Tuning a minibinder against a bacterial CdiI immunity protein

The target was a bacterial CdiI immunity protein domain-containing protein, or possibly one domain of it.

Target sequence: MGLLYPTMRRELFEYLEWLSRAPSPSSEKDQEMVDHVVHFFFDDTGLADDPLRAVGAFLYDRQEAVAVARVVAEIDQILLRYGTERPNRFYLQAPEWAELTRLAGDTYRRLVTSDTALEES

Starting minibinder: QLEYPGMASDDWRRVVSYLIDLARFYGNEEAARRLEELLRYGEDPDEVYEEADRIYEEIKRNR

A model of the two together, with the target as the first chain:
């Protein structure tokens, strides 16, 4: 069973993988990526609003949607705590970013496991 | 606005392909067809990105 919109899943993989890396706050590229992450999860895909809408489209099941929702919730918590008006390097330096990194890594590995399982069946 | 981080060659084709899926995810077949034409006939990356950005904003307004 293939997903309807595999390029959206590819983008999700890349954002999760980037989020899972140790941040480089002085990097202009990492600073720009903060904006891209917010756009992707909150604006483009609507994952922040309703991740279950992505099931069948670019997520396989409810468990993937729940995992993605945890990543979104951590981003939202950081933005609620500090507001949205700080320089992007500020968020990369926030203590809460470490938990976001961990959640993104866990979610990335879940999606890889799902893709690998389907390739073998 | 719609820039991919540090992607290699064919970055604009990757962006446009994503936007086609995004348009269809929101049921916007007209935007999807415009993006398919852009993917097929686009040559100059700057011109492609300008048109893709316009179509992307229309997708956002219409979702």
């Amino acid at each position: 069973m293939g997903l309807l919109y595999p390029t959206m899943r590819r983008e999700l993989f890349e954002y999760l993988e980037w989020l899972s890396r140790a941040p480089s706050p002085s990097s202009e590229k990492d600073q720009e990526m903060v904006d891209h992450v917010v756009h992707f999860f909150f604006d483009d895909t609507g994952l922040a609003d309703d991740p279950l809408r992505a099931v069948g489209a670019f997520l396989y099941d409810r468990q993937e949607a729940v995992a993605v929702a945890r990543v979104v919730a951590e981003i939202d918590q950081i933005l609620l705590r500090y507001g949205t008006e700080r320089p992007n390097r500020f968020y990369l330096q926030a203590p809460e970013w470490a938990e976001l990194t961990r959640l993104a890594g866990d979610t990335y590995r879940r999606l890889v496991t799902s893709d690998t399982a389907l390739e073998e069946s | 606005q719609l820039e991919y981080p540090g992607m290699a060659s064919d970055d604009w084709r990757r962006v446009v392909s994503y936007l086609i899926d995004l348009a269809r995810f929101y049921g916007n077949e007209e935007a999807a067809r415009r993006l398919e034409e852009l993917l097929r006939y686009g040559e100059d990356p700057d011109e492609v990105y300008e048109e893709a950005d316009r179509i992307y904003e229309e997708i956002k307004r219409n979702r």

Every structure and outcome here was computed rather than measured, with effects on binding judged from predicted complexes.

The first trial combined M7R, R14N and D21K. Next to the starting design, this variant was predicted to bind far worse, and it had no reliable placement on the target. The binder's Arg14 had formed salt bridges with target Glu11 and Glu14, and its Asp21 had hydrogen-bonded to target Thr7. Asparagine cannot form salt bridges and lysine cannot accept hydrogen bonds, so either could have hurt. Binder Met7 had made no lasting contact.

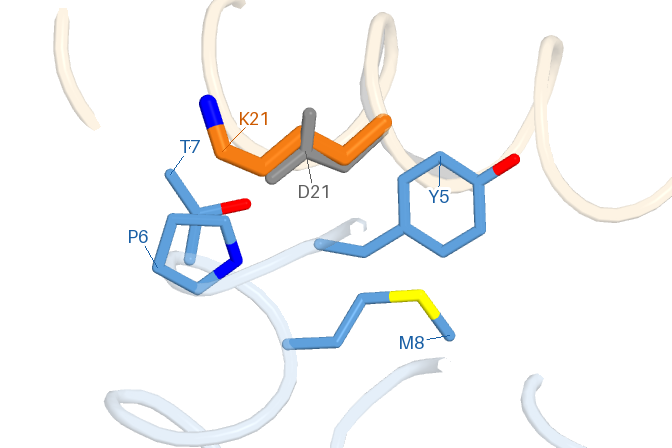
D21K overlaid on the earlier pose near target Tyr5, Thr7 and Met8, with the old side chain gray, the new one orange and target residues blue. Only one of the repeated predictions is pictured each time, with dashes for its possible hydrogen bonds; only those that persist from model to model count as bonds in the text.

Next came D21E, R24V and F25W. Versus the running best, still the starting design, this was probably a much weaker binder. On the binder's first helix, Glu21 added a hydrogen bond to the backbone of target Met8, while Val24 lost the backbone hydrogen bond Arg24 had made with target Tyr5. Trp25 kept the neighbors of Phe25 and bonded to the backbone of target Thr45. A few contacts came and went elsewhere, but nothing clearly explained so large a drop.

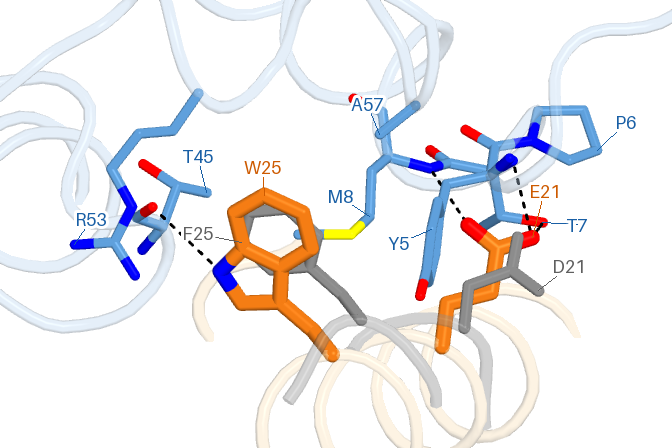
F25W and D21E with target Tyr5, Thr7, Met8, Thr45 and Arg53.

Applied together, E3T, F25L and Y56F were predicted to be highly detrimental, leaving no trustworthy complex. The binder's Glu3 had made a backbone hydrogen bond with target His36, and its Phe25 had nestled among target Tyr5, Met8, Arg53, Ala57 and Phe58. Y56F removed the hydroxyl that had bonded to target Asp44. The blame could not be divided.

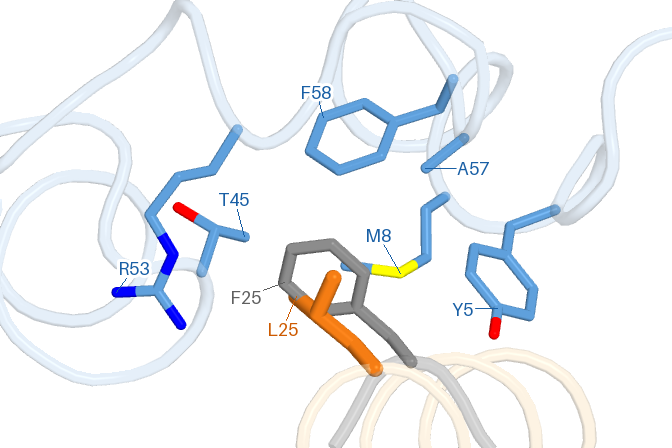
F25L among target Tyr5, Met8, Arg53, Ala57 and Phe58.

With R14A alone, modelled binding moved downward. The binder's arginine had lain against target Arg10, despite their like charges, and paired with target Glu11 and Glu14. Alanine held on to none of them, which suggested that this position needed a side chain long enough to reach the target's helix.

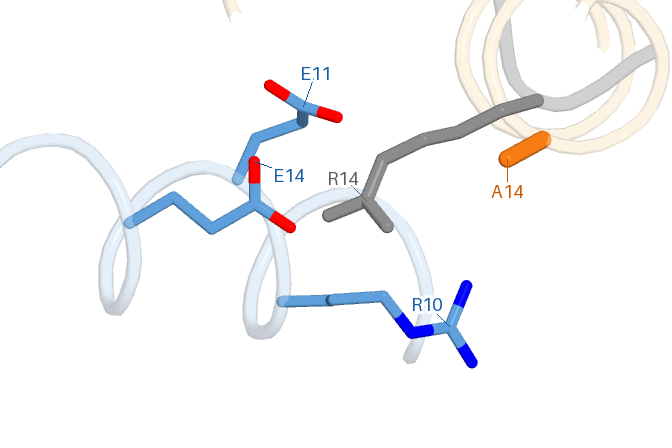
R14A facing target Arg10, Glu11 and Glu14.

F25I was flagged for a possible large loss of affinity, and the model could not settle on a complex. Isoleucine is hydrophobic too, but it branches close to the backbone and has no flat ring. The target patch around Tyr5, Met8 and Phe58 therefore seemed to want the particular shape of the binder's Phe25.

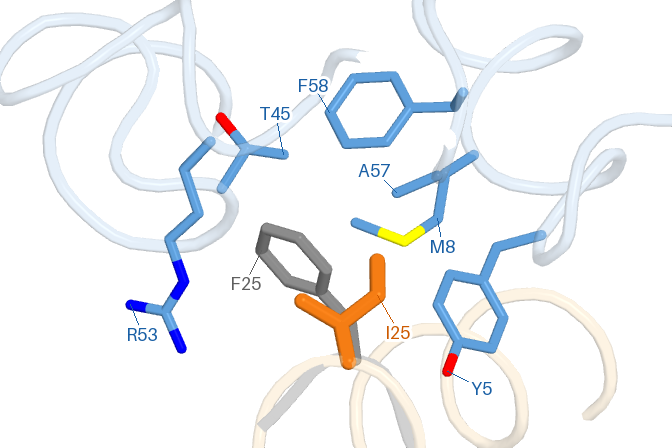
F25I overlaid on the earlier pose beside target Tyr5, Met8, Arg53 and Phe58.

Next to the running best, the Y56K variant was predicted to bind better. On the binder's third helix, Tyr56 had hydrogen-bonded to target Asp44, and lysine turned that into a salt bridge. Binder Lys60 and Arg63 also gained salt bridges with target Asp43, although binder Tyr18 lost its hydrogen bond to Asp44. Positive charge apparently suited this acidic pair, and Y56K was carried forward.

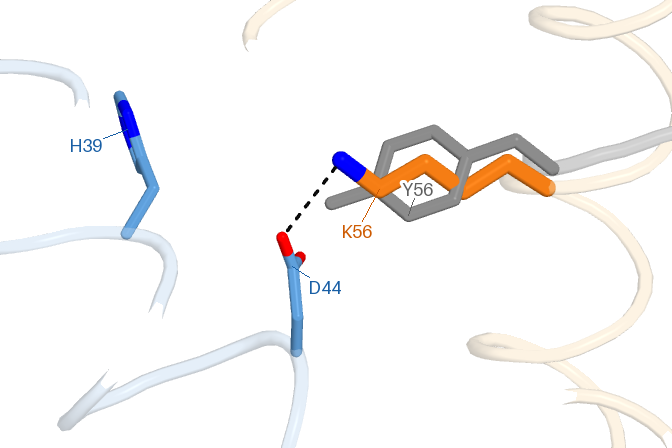
Y56K beside target His39 and Asp44.

The following trial made A8D, L22N and R63Y. Versus the new running best, the variant was probably the weaker binder. Binder Asn22 gained a hydrogen bond to the backbone of target Asp44, while Asp8, in the binder's early loop, found no stable partner. Tyr63 gave up the arginine's hold on target Asp43 and Asp44, and binder Lys60 lost its salt bridge too. Weaker charge pairing was a plausible cause, though no change was isolated.

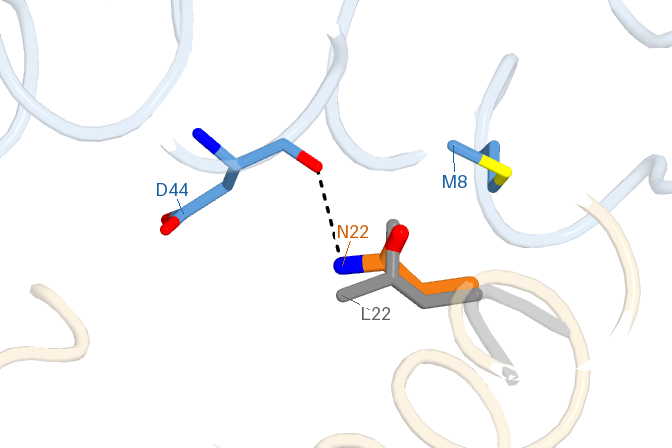
L22N next to target Met8 and Asp44.

Q1S was predicted to be roughly neutral for binding. Neither glutamine nor serine at the binder's first position made a persistent contact with the target, so there was little to gain or lose. The running best kept Gln1.

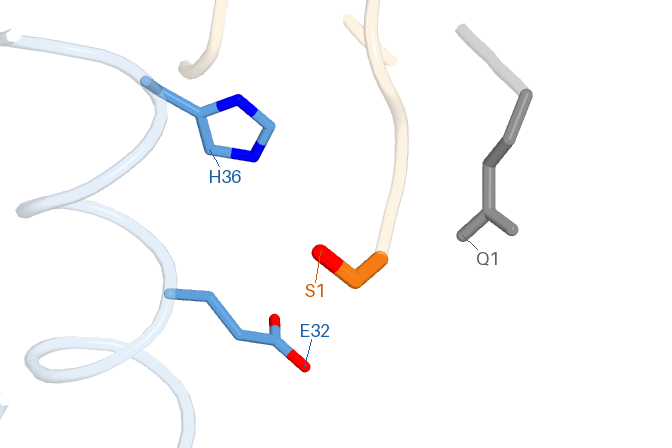
Q1S with the old binder overlaid on the new pose, near target Glu32 and His36.

After Y18R, D21P and K56Y, modelled binding fell sharply, and no dependable pose emerged. The binder's Tyr18 had rested against target Thr7, Met8, Glu11 and Phe40, and arginine put a charge into that partly hydrophobic spot. Proline removed the hydrogen-bonding side chain at binder position 21 and may have distorted the helix, while K56Y undid the earlier gain.

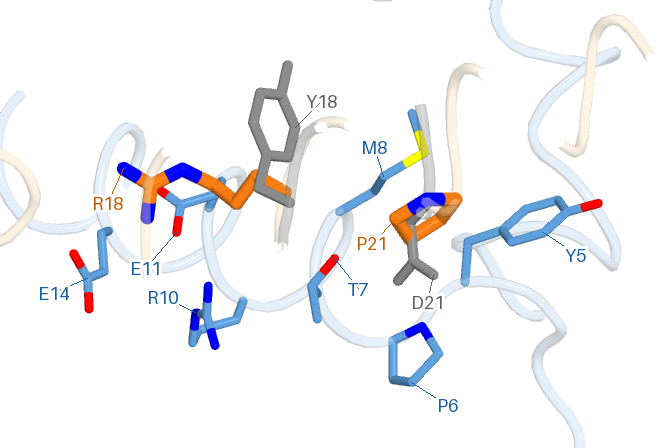
Y18R and D21P overlaid on the earlier pose near target Tyr5, Thr7, Met8 and Glu11.

The forecast for Y26H was little change in affinity. Binder Tyr26 had hydrogen-bonded to the backbone of target Asp44 and Thr45, and histidine kept the bond to Asp44, perhaps because it too is a ring with a hydrogen-bond donor. The salt bridges from binder Lys60 and Arg63 to target Asp43 vanished with no evident cost, so those may have been dispensable. The change was not kept.

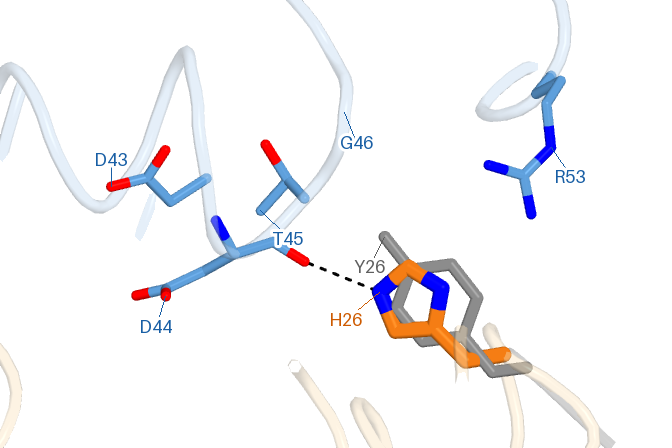
Y26H near target Asp44, Thr45, Gly46 and Arg53.

Next to the running best, the L22K variant was expected to bind worse. Binder Leu22 had only grazed target Met8 and Asp44. Lysine formed a salt bridge with Asp44, but binder Lys56 lost its own, and renewed contact between binder Tyr18 and Asp44 did not make up the difference. The two lysines seemed to compete for the same carboxylate.

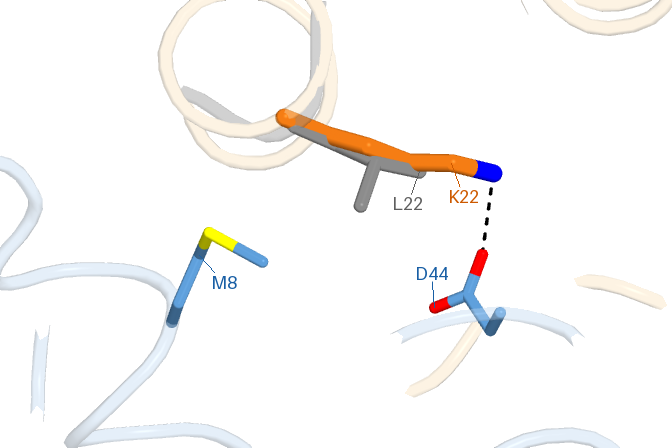
L22K between target Met8 and Asp44.

Then came R14Y, D21E and Y26W. Versus the running best, this variant was probably the stronger binder. The binder's Tyr14 lay against target Thr7, Arg10 and Glu11 and hydrogen-bonded to Glu11, trading away the arginine's salt bridges but also its like-charge encounter with Arg10. Binder Glu21 reached the backbone of both Thr7 and Met8, at the start of a target helix, where exposed amides typically welcome a carboxylate. Binder Trp26 kept the bond to the backbone of target Asp44 and spread over Thr45, Gly46 and Arg53.

The binder's Met7 also settled against target Tyr15 and Met33. All three changes were carried forward, and none could be credited alone. Since D21E had also been in the second trial, suspicion for that drop shifted toward R24V or F25W.

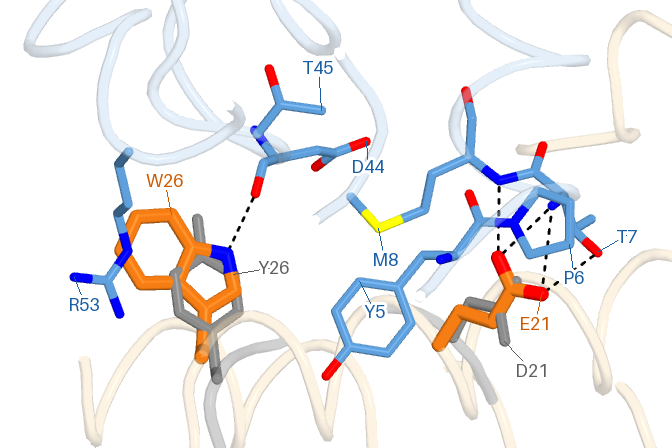
D21E and Y26W with target Thr7, Met8, Asp44, Thr45 and Arg53.

Applied to this binder, M7V, E21L and F25Q were predicted to be severely detrimental, and no credible complex was found. Valine shortened the binder's Met7, which had touched target Glu14, Tyr15 and Met33. Leucine could not make the hydrogen bonds of binder Glu21, and glutamine replaced binder Phe25 with a polar group facing a largely hydrophobic patch. Any of these could have contributed.

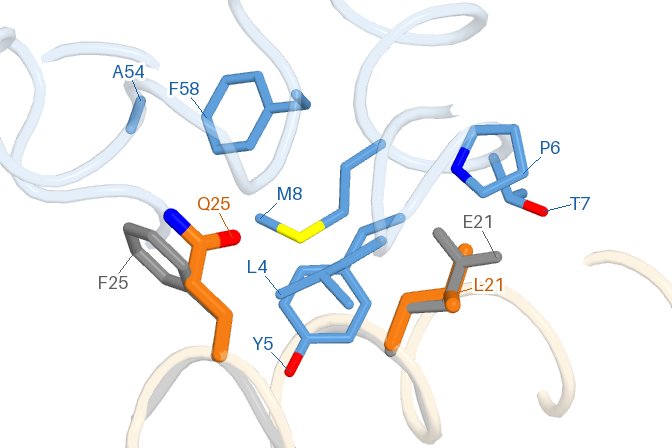
F25Q and E21L overlaid on the earlier pose near target Tyr5, Thr7, Met8 and Phe58.

With Y14L, E21F and K60H, modelled binding moved steeply downward, again without a reliable pose. Each removed a group behind a polar contact: the binder's Tyr14 hydroxyl at target Glu11, its Glu21 carboxylate at target Thr7 and Met8, and its Lys60 amine at target Asp43. Their separate costs remained unknown.

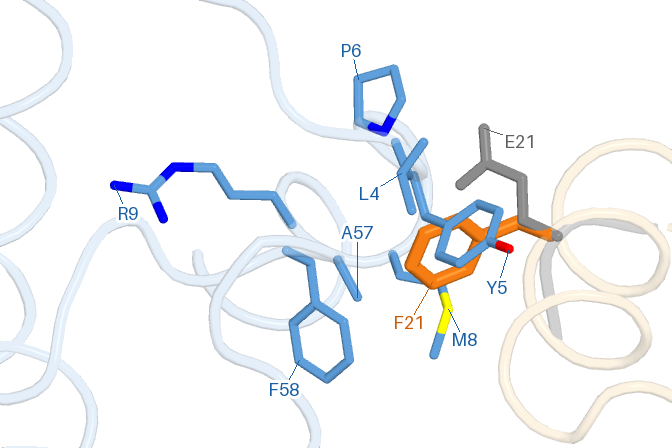
E21F overlaid on the earlier pose near target Tyr5, Pro6, Met8 and Phe58.

Y18V was flagged for a possible loss of affinity. Valine still touched target Thr7 and Glu11 but no longer reached Met8, and binder Ala8 slipped off target Glu14. The tyrosine's larger ring probably filled space that valine left open.

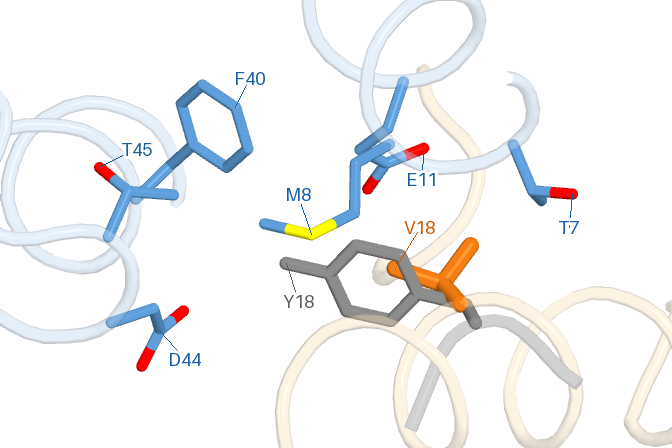
Y18V facing target Thr7, Met8, Glu11 and Phe40.

Next to the running best, the A8G variant was predicted to bind worse. Binder Ala8 had sat against target Arg10 and Glu14 and made a backbone hydrogen bond with target Glu11. Glycine lost all of this, and binder Met7 lost its own bond to Glu11. Removing the methyl group may have both reduced packing and loosened the loop.

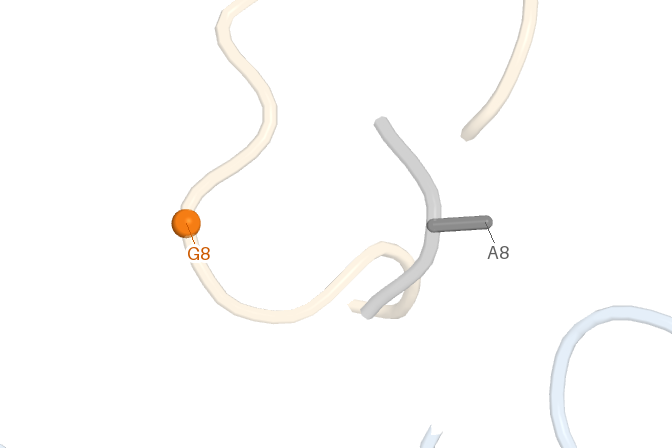
A8G with the old binder overlaid on the new pose, and no target residue close enough to be drawn.

Another trial combined A8G, Y14Q and E21Y. Versus the running best, this was probably a far weaker binder, and it shifted on the target. Binder Gly8 had no lasting contact, Gln14 only brushed target Leu4 and Tyr5, and Met7 left target Glu14, Tyr15 and Met33. Binder Tyr21 abandoned target Thr7 and Met8 and bonded to the backbone of Arg53. The drop exceeded that of A8G alone, suggesting that at least one of the other changes added to it.

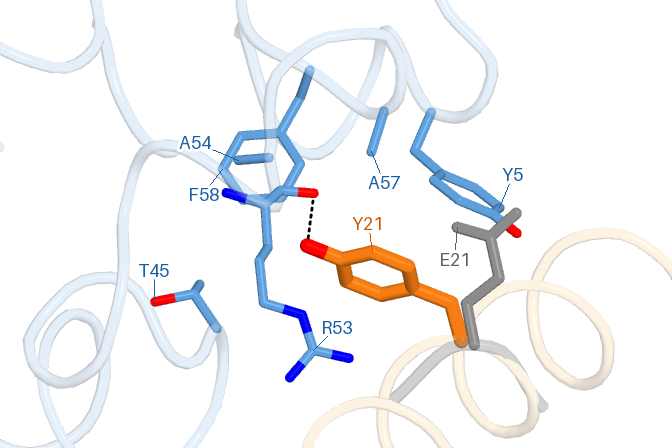
E21Y with the old binder overlaid on the new pose, near target Tyr5, Arg53 and Ala57.

On its own, Y18N was predicted to be highly detrimental. Asparagine touched only target Thr7, losing Met8 and Glu11, and the binder's Met7 and Ala8 lost their backbone hydrogen bonds with Glu11. Together with the milder result for valine, this suggested that binder position 18 needed both bulk and a nonpolar surface.

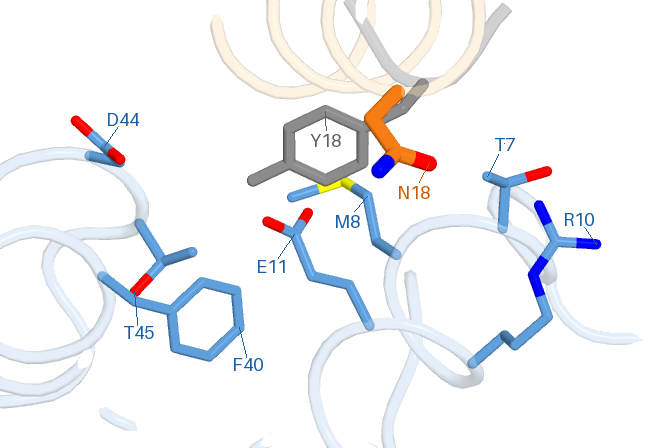
Y18N facing target Thr7, Met8, Glu11 and Phe40.

The best design overall carried R14Y, D21E, Y26W and Y56K. It was predicted to bind far better than the start, with a confidently modelled interface.

Final minibinder: QLEYPGMASDDWRYVVSYLIELARFWGNEEAARRLEELLRYGEDPDEVYEEADRIKEEIKRNR

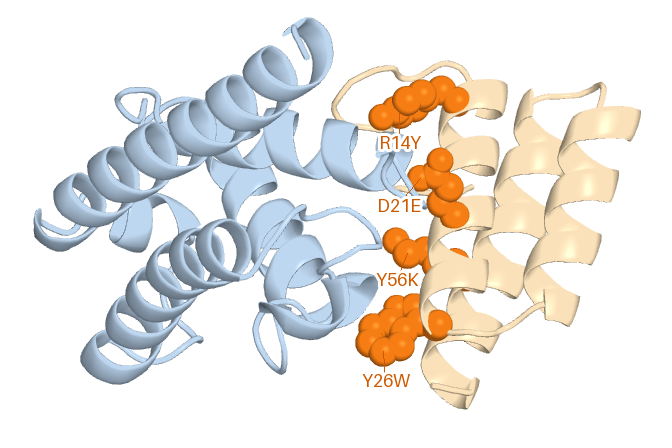
The final complex, with the target pale blue, the binder pale orange and the side chains that differ from the start as orange spheres.

The predictions favor a binder whose first helix presents aromatic rings to this target. The clearest cases are binder Phe25, against target Tyr5, Met8, Ala57 and Phe58, and binder Tyr18, against target Thr7, Met8 and Glu11. Every variant that replaced either was predicted to bind worse. The favored design also has a tyrosine at binder position 14 for target Arg10 and Glu11, a glutamate at 21 for the backbone of target Thr7 and Met8, and a tryptophan at 26 over target Thr45, Gly46 and Arg53, though these were gained only as a set.

Around that core, the predictions favor binder Lys56 opposite target Asp44, with less certain help from binder Lys60 and Arg63 at target Asp43. They also favor keeping the binder's Met7 and Ala8 loop seated by target Glu11. They disfavor smaller side chains at binder positions 18 and 25, alanine at 14, glycine at 8, and a lysine at 22 competing for Asp44. Every variant without an acidic residue at binder position 21 was also predicted to fare badly, although each carried other changes.